Recognition of a UPF0235 protein by a nanobody

The surface covered by the nanobody comprised an exposed strand near the target's N-terminus, a neighboring hairpin and one side of the C-terminal helix. The target was UPF0235 protein A3E88_03555 from Legionellales bacterium RIFCSPHIGHO2_12_FULL_35_11. All structures and binding outcomes were computed, not measured.

Target sequence: MKSDLQLKIYLQPGAKKSEIVGKHGECVKIKVQSQPVDGKANEALINFLSEKFSIAKSSISITAGLKSRFKTICIKNCDEQCGIQIQKILNGEL

Starting nanobody: QVQLVESGGGLVQAGGSLRLSCAASGRSISDFHMGWFRQAPGKEREFVAAIRWDGIIEYYADSVKGRFTISRDNAKNTVYLQMNSLKPEDTAVYYCAALGRSVLNQLLEGNYDYWGQGTQVTVSS

Predicted complex (target, then binder):
């Protein structure tokens, strides 16, 4: 079974290193190493998630909050193994 | 040990909207991943949507993405399914289900621990 997985993010640009920081309400708080402009921060977020979750950048999109710190990330065609891997990583970081 | 009661189903014309509710009692929904499944006559029950116990991840079947939204309200101990742009193909009995929050797999499968009785949704053309 495959599904679209939507992840709620609170994004903070301008960090020295990209990292998952914890929770911010019902969002995962992520700091990214980027200039504090929307396009650069969004690109850094996608790159970070691609590397962190070991998934293709092409499967990741920002479906809400392009100009907001509160973002919804869609990971397309996430099978059960992909979903388990993401949850394990998040459980270890949060 | 948790009881789930769905409501909000009914008859609606294609293109319309419905909001289903799943009221939980006995335990807090914060202990569970929550899911919606549906079953049309003569078909196997299929996954619709799920939301992680802490709300940070939502899952959607391809057939409903962009049209349906799952949400949770822990204060009301209730999970919702907002269904927009309804199609005749969405006609089914919709079931709410709960899965213990320590389980990482099976969120998309019909092996949840607790199930509601279902609510009928009928979409006419």
């Amino acid at each position: 079974m495959k599904s679209d997985l939507q992840l709620k993010i609170y994004l903070q640009p301008g960090a020295k290193k990209s990292e998952i920081v914890g929770k911010h309400g019902e969002c995962v708080k992520i700091k990214v190493q980027s200039q504090p402009v929307d396009g650069k921060a969004n690109e850094a977020l996608i790159n970070f998630l691609s590397e962190k979750f070991s998934i293709a950048k092409s499967s990741i999109s920002i479906t809400a909050g392009l100009k907001s710190r509160f973002k919804t990330i869609c990971i397309k065609n996430c099978d059960e193994q992909c979903g388990i891997q993401i949850q394990k990583i998040l459980n270890g970081e949060l | 040990q948790v009881q789930l009661v769905e409501s909000g189903g009914g008859l609606v014309q294609a293109g319309g909207s419905l909001r289903l509710s799943c009221a939980a009692s006995g335990r807090s929904i914060s202990d569970f991943h929550m899911g919606w499944f549906r079953q049309a006559p003569g078909k196997e029950r299929e996954f619709v949507a799920a939301i992680r116990w802490d709300g940070i991840i939502e899952y959607y079947a391809d057939s409903v993405k962009g049209r349906f939204t799952i949400s949770r309200d822990n204060a009301k101990n209730t999970v919702y399914l907002q269904m927009n742009s309804l199609k005749p193909e969405d006609t089914a009995v919709y079931y709410c289900a709960a899965l213990g929050r320590s389980v990482l797999n099976q969120l998309l499968e019909g092996n949840y621990d607790y199930w509601g009785q279902g609510t009928q949704v009928t979409v006419s053309s």

Numbering ran sequentially along each chain, without an antibody scheme. Each mutant was made from the best design so far and compared with it.

1. Ile29Val shortened a CDR1 side chain that had no lasting contact with the target. Binding by this mutant was predicted to surpass that of the starting design, and the replacement was kept. Valine also stayed clear, but framework Arg72 gained a salt bridge to target Glu26, suggesting an indirect effect on the binder's seating.

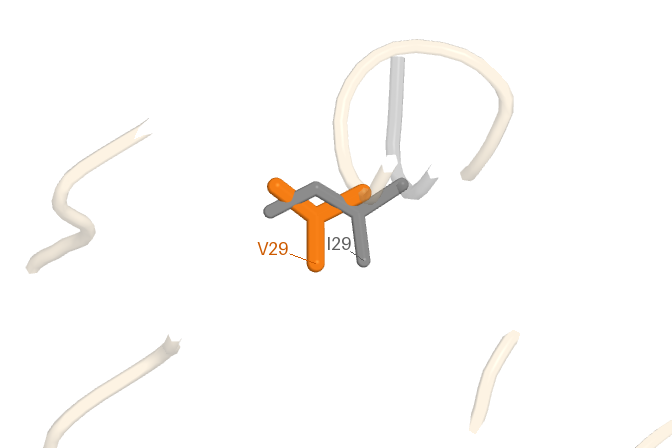
Ile29Val, with no target residue near enough to draw; close-ups show old side chains in gray, new ones in orange and target residues in blue. In every panel, a dashed line is a polar contact in that particular model; the text goes by what most predictions agree on, which may be fewer bonds.

2. Tyr59Asn + Asn105Gln + Leu107Phe altered CDR2 and CDR3. Tyr59 had rested on target Leu5 and hydrogen-bonded to Gln87, Asn105 had touched Ile84, and Leu107 had grazed Gln87. With these replacements, predicted binding weakened sharply. The binder shifted, bringing Gln105 to target Leu7, Lys8 and Val28, and Phe107 to Lys23 and Val28. These contacts apparently could not compensate for the original fit, including the ring against Leu5.

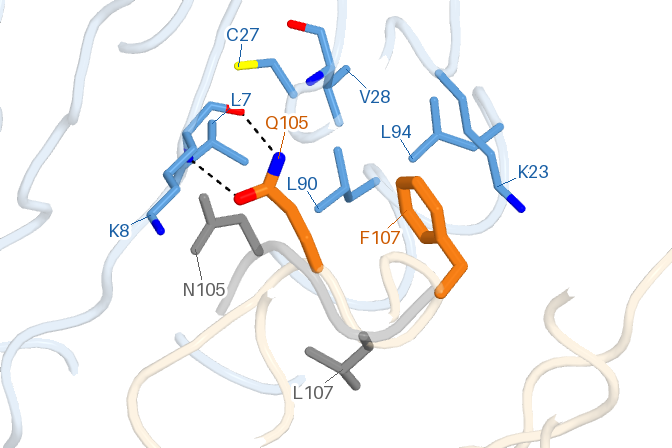
Asn105Gln + Leu107Phe near target Leu7, Lys8, Lys23 and Val28, with the old binder superimposed on the new pose.

3. Tyr59Leu + Leu104Gly + Asn105Arg changed Tyr59 and Asn105, along with a leucine that lay against target Gln87 and Lys88 and bonded to Gln87 through its backbone. With this set included, the binder was expected to track the best design so far closely, and the set was not kept. Leu59 still covered target Leu5, while Gly104 and Arg105 disengaged. Binder Gln106 and Leu107 settled onto the helix, perhaps offsetting the loss.

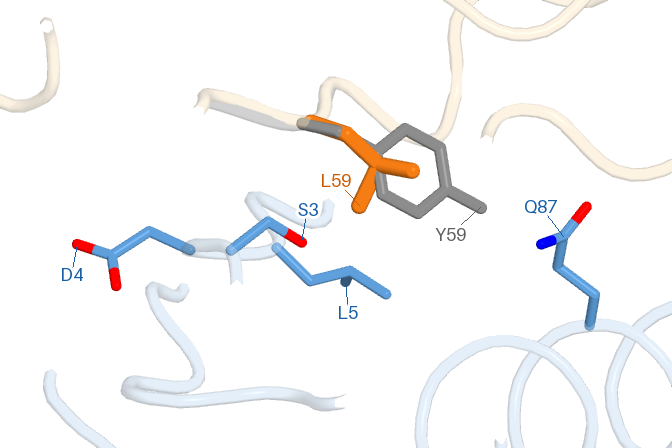
Tyr59Leu beside target Ser3, Asp4, Leu5 and Gln87.

4. Arg52Thr + Gln106Tyr + Glu109Leu replaced an arginine hydrogen-bonded to target Asn91, a glutamine brushing Glu80 and a glutamate near that same acid. Predicted binding fell far behind that of the best design so far. Tyr106 leaned on target Gln87, but Thr52 and Leu109 engaged nothing, and the binder's Tyr59 and Arg72 lost their bonds to Gln87 and Glu26. Threonine was probably too short to reach Asn91.

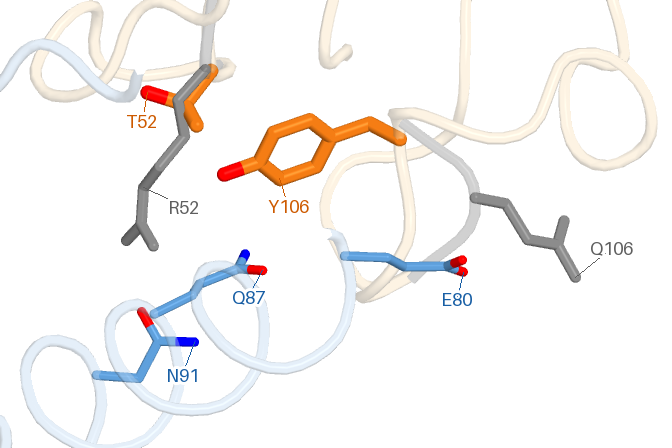
Arg52Thr + Gln106Tyr with target Glu80, Gln87 and Asn91.

5. Val103Arg + Gln106Tyr + Leu107Ile changed CDR3, where Val103 had been free of the target and the other residues had skimmed Glu80 and Gln87, respectively. With these replacements, predicted binding improved greatly, and all were carried forward. Tyr106 both packed against and hydrogen-bonded to target Gln87, which binder Tyr59 released. Ile107 met target Met1 and Glu80, Arg103 remained free, and framework Asp62 formed a backbone bond with target Lys2. Better coverage of the helix and N-terminus plausibly helped, though mutant 4 showed that Tyr106 was no guarantee.

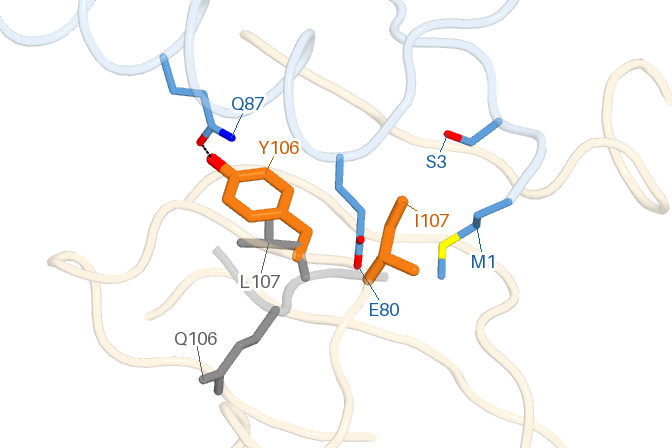
Gln106Tyr + Leu107Ile with target Met1, Ser3, Glu80 and Gln87.

6. Trp53Tyr + Ile56His + Asn105Tyr involved a tryptophan grazing target Lys23 and an asparagine resting on Glu80. Ile56 had paired its backbone with target Lys8 and nestled against Glu26, Cys27 and Val28. The binder carrying this set was expected to underperform badly. No reliable complex emerged, although polar histidine was conceivably a poor match for the largely nonpolar Cys27–Val28 patch.

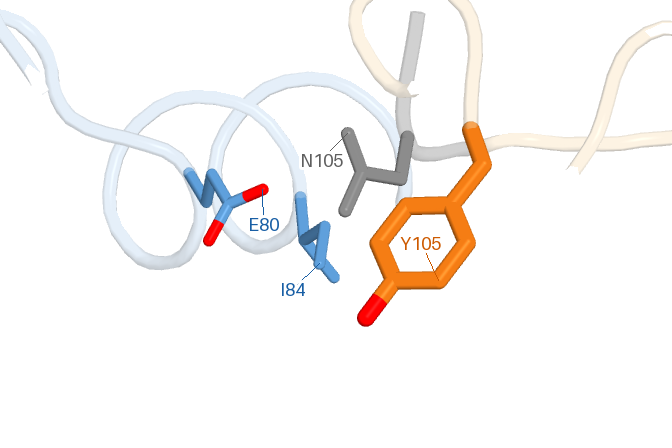
Asn105Tyr near target Glu80 and Ile84, superimposed on the earlier design's pose.

7. Gly55Asn + Ile57Leu + Glu58Gln fell within CDR2. Gly55 had skirted target Lys8 and Glu26, Ile57 had contacted Leu5 and Leu90, and Glu58 had made a backbone bond with Gln6 and a salt bridge with Lys8. Predicted binding trailed that of the best design so far. Asn55 hydrogen-bonded to target Glu26, and Leu57 traded Leu90 for Leu7 and Gln87. Neutral Gln58 kept the backbone bond but lost the salt bridge, a likely cost.

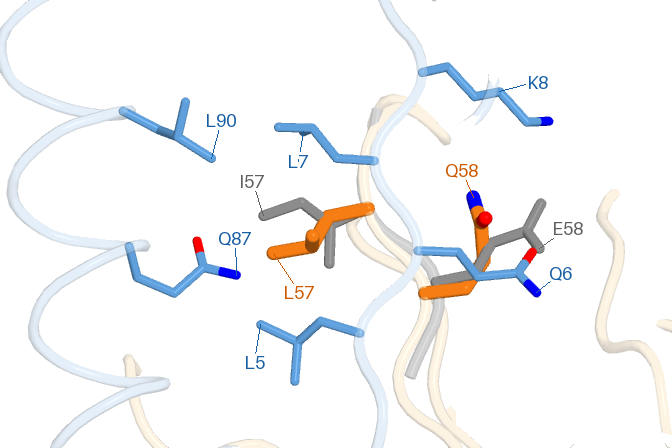
Ile57Leu + Glu58Gln with target Leu5, Gln6, Leu7, Lys8, Gln87 and Leu90.

8. Arg52Tyr + Ile57Val + Tyr106Phe altered the partners of target Asn91, the Leu5–Leu90 patch and Gln87, respectively. With them, modeled binding weakened greatly. The mutant could not be placed with confidence, so the loss of hydrogen-bonding groups and nonpolar bulk remained only a possible explanation.

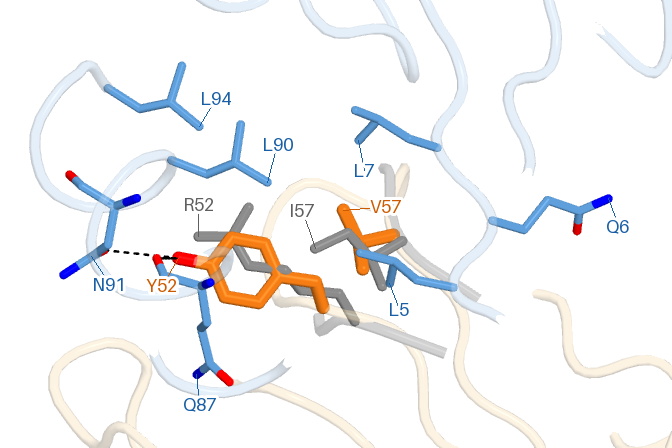
Arg52Tyr + Ile57Val near target Leu5, Leu90 and Asn91.

9. Asp54Gly + Glu58Ser + Leu104Ile removed the acids paired with target Lys23 and Lys8, and reshaped the leucine touching Ile84, Gln87 and Lys88. With this set present, the binder was expected to fall far short of the best design so far. Its position was uncertain, but leaving both lysines without partners was a plausible penalty.

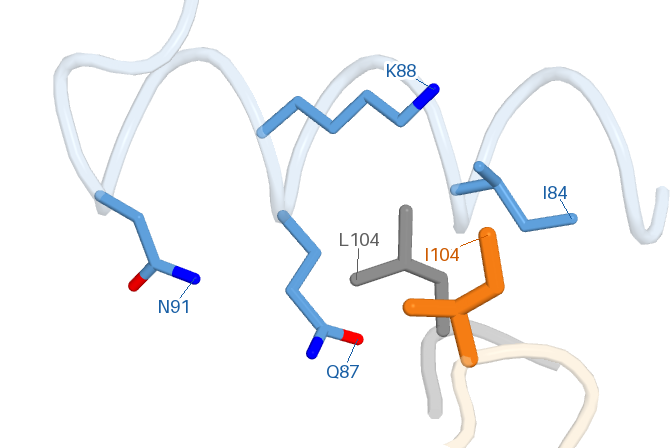
Leu104Ile near target Ile84, Gln87, Lys88 and Asn91.

10. Gly55Phe + Ile56Val + Leu104Phe changed the glycine and isoleucine facing the target's hairpin and the leucine on its helix. Predicted binding lagged far behind that of the best design so far. Phe55 took over target Glu26 from position 56, where valine retained Lys8, Cys27 and Val28. Phe104 touched target Gln87 and Lys88 but lost Ile84 and the backbone bond. The rings may have fitted these sites poorly.

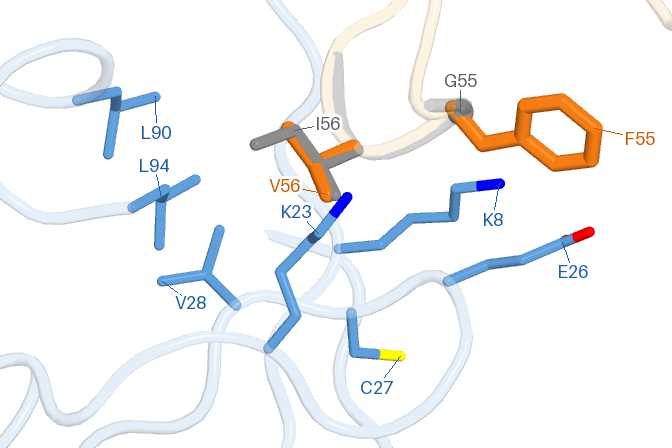
Gly55Phe + Ile56Val with target Lys8, Glu26, Cys27 and Val28.

11. Leu99Ala + Arg101Pro + Tyr106Leu replaced two noncontacting CDR3 residues and the tyrosine bonded to target Gln87. With these replacements, predicted binding held steady, and they were not adopted. Ala99 and Pro101 stayed clear, and Leu106 only brushed Gln87. Binder Arg52 and Tyr59 hydrogen-bonded to that glutamine instead, suggesting that its partners were interchangeable.

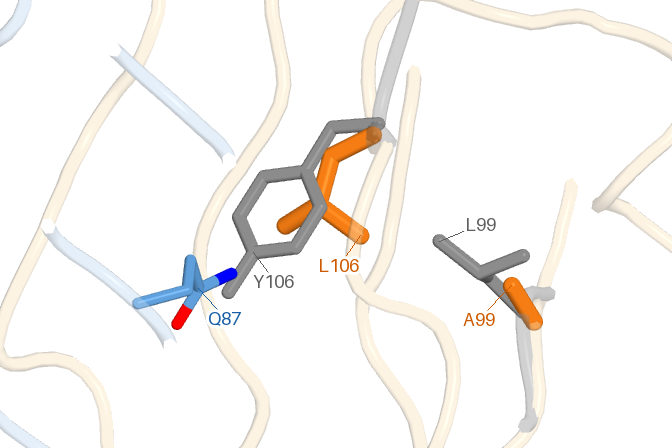
Leu99Ala + Tyr106Leu, with target Gln87.

12. Phe32Leu + Gly100Glu + Leu108Phe changed CDR1 and CDR3 residues that lacked persistent target contacts. With this set included, the binder was expected to outbind the best design so far, and the set was retained. None of the new residues engaged the target. Binder Leu104 regained its packing against target Gln87, but the contacts otherwise left the gain unexplained.

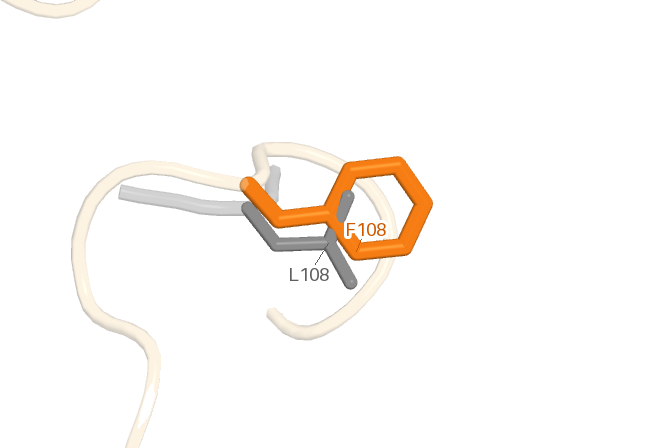
Leu108Phe, with no target residue near enough to draw.

13. Tyr59Phe + Glu109Leu + Asn111Gly altered Tyr59 and two CDR3 residues then clear of the target. By this stage Tyr59 lay against target Ser3, Asp4, Leu5 and Gly83 and hydrogen-bonded to the backbone of Cys78, Asp79 and Gly83. Predicted binding dropped below that of the best design so far. Phe59 touched only target Leu5 and Gln87, Leu109 grazed Glu80, Gly111 stayed free, and binder Asp62 released target Lys2. The missing hydroxyl probably mattered in this setting, although leucine at 59 had been tolerated in mutant 3.

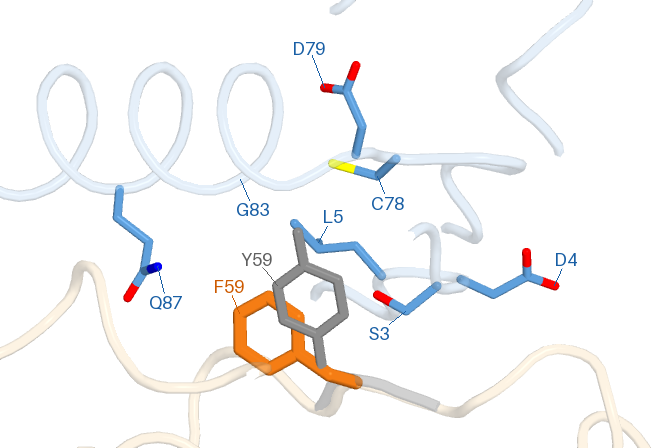
Tyr59Phe among target Leu5, Cys78, Asp79, Gly83 and Gln87.

14. His33Asn + Tyr59Phe + Glu109Leu combined the same changes at 59 and 109 with replacement of a noncontacting CDR1 histidine. Predicted binding weakened severely. Phe59 again lacked the bonds to the target's backbone, and binder Leu104 lost both Ile84 and its bond to Gln87. Asn33 made no contact, so the histidine may have supported the loops indirectly.

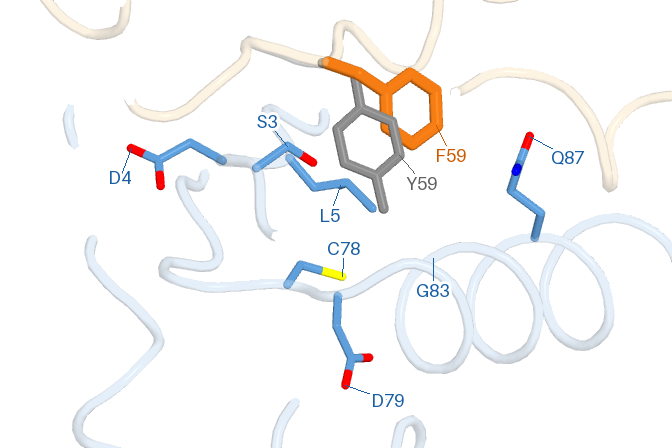
Tyr59Phe with target Ser3, Asp4, Leu5, Gly83 and Gln87.

15. Asp54Ser + Ile56Val + Leu104Lys changed the partners of target Lys23, the Glu26–Val28 stretch and the helix around Lys88, respectively. The binder bearing them was expected to underperform by a wide margin. Val56 preserved the old contacts and, like Ser54, reached target Leu94, but the Lys23 salt bridge vanished and binder Arg52 left Asn91. Lys104 disengaged, possibly repelled by target Lys88.

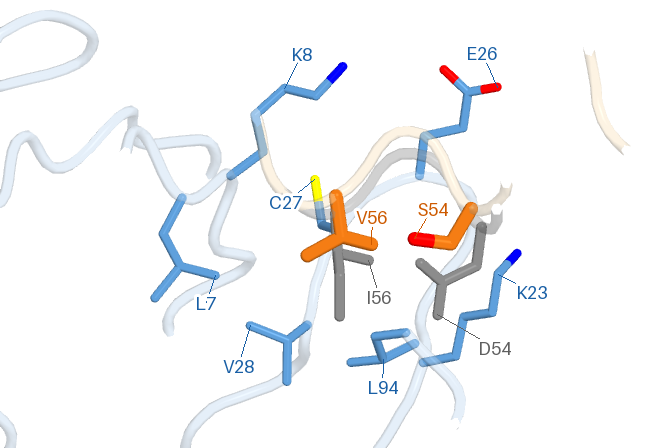
Asp54Ser + Ile56Val with target Lys23, Glu26, Cys27, Val28 and Leu94.

16. Arg52Thr + Gly55His + Glu58Phe replaced the arginine bonded to target Asn91, the glycine beside Glu26 and the glutamate paired with Lys8. Predicted binding was far poorer than that of the best design so far. The modeling gave no dependable arrangement; lost polar partners and added bulk may both have contributed.

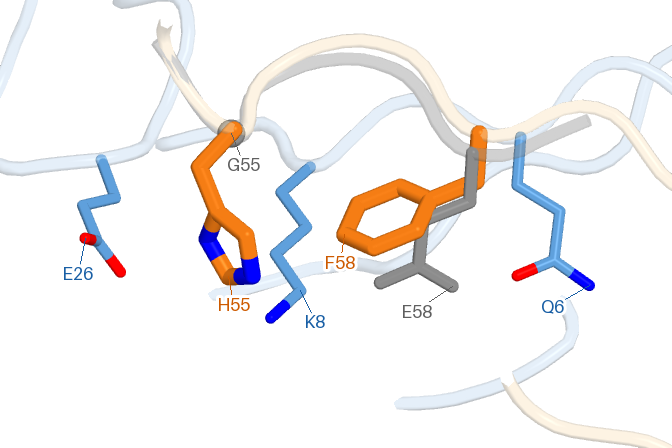
Gly55His + Glu58Phe near target Gln6, Lys8 and Glu26.

The best design overall was mutant 12, carrying Ile29Val + Phe32Leu + Gly100Glu + Val103Arg + Gln106Tyr + Leu107Ile + Leu108Phe. Its interface was modeled with confidence, and its predicted binding far exceeded that of the starting nanobody.

Final sequence: QVQLVESGGGLVQAGGSLRLSCAASGRSVSDLHMGWFRQAPGKEREFVAAIRWDGIIEYYADSVKGRFTISRDNAKNTVYLQMNSLKPEDTAVYYCAALERSRLNYIFEGNYDYWGQGTQVTVSS

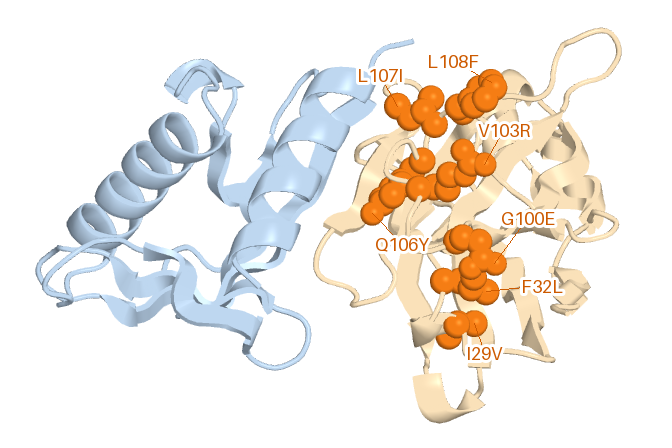
The final complex, with the target pale blue, the binder pale orange and side chains differing from the start as orange spheres.

The predictions favored a binder whose Ile56, Glu58, Tyr60 and Asp62 paired backbone to backbone with target Lys8, Gln6, Asp4 and Lys2. Around this strand they favored acids at binder positions 54 and 58 for target Lys23 and Lys8, and bases at 65 and 72 for Asp4 and Glu26. Isoleucines at 56 and 57 suited the target's nonpolar patches, a long hydrogen-bond donor at 52 reached Asn91, and tyrosine at 59 bonded to the backbone at the start of the helix.

CDR3 was more adaptable. The favored arrangement placed Leu104 and Asn105 on the target's helix, Tyr106 on Gln87 and Ile107 against Met1 and Glu80. The predictions argued against removing the CDR2 charges, enlarging Gly55, dropping the Tyr59 hydroxyl from the final design, or placing a ring or positive charge at 104. Every mutant altered within binder positions 52–58 fared worse, although each carried several replacements, so these preferences remained inferences.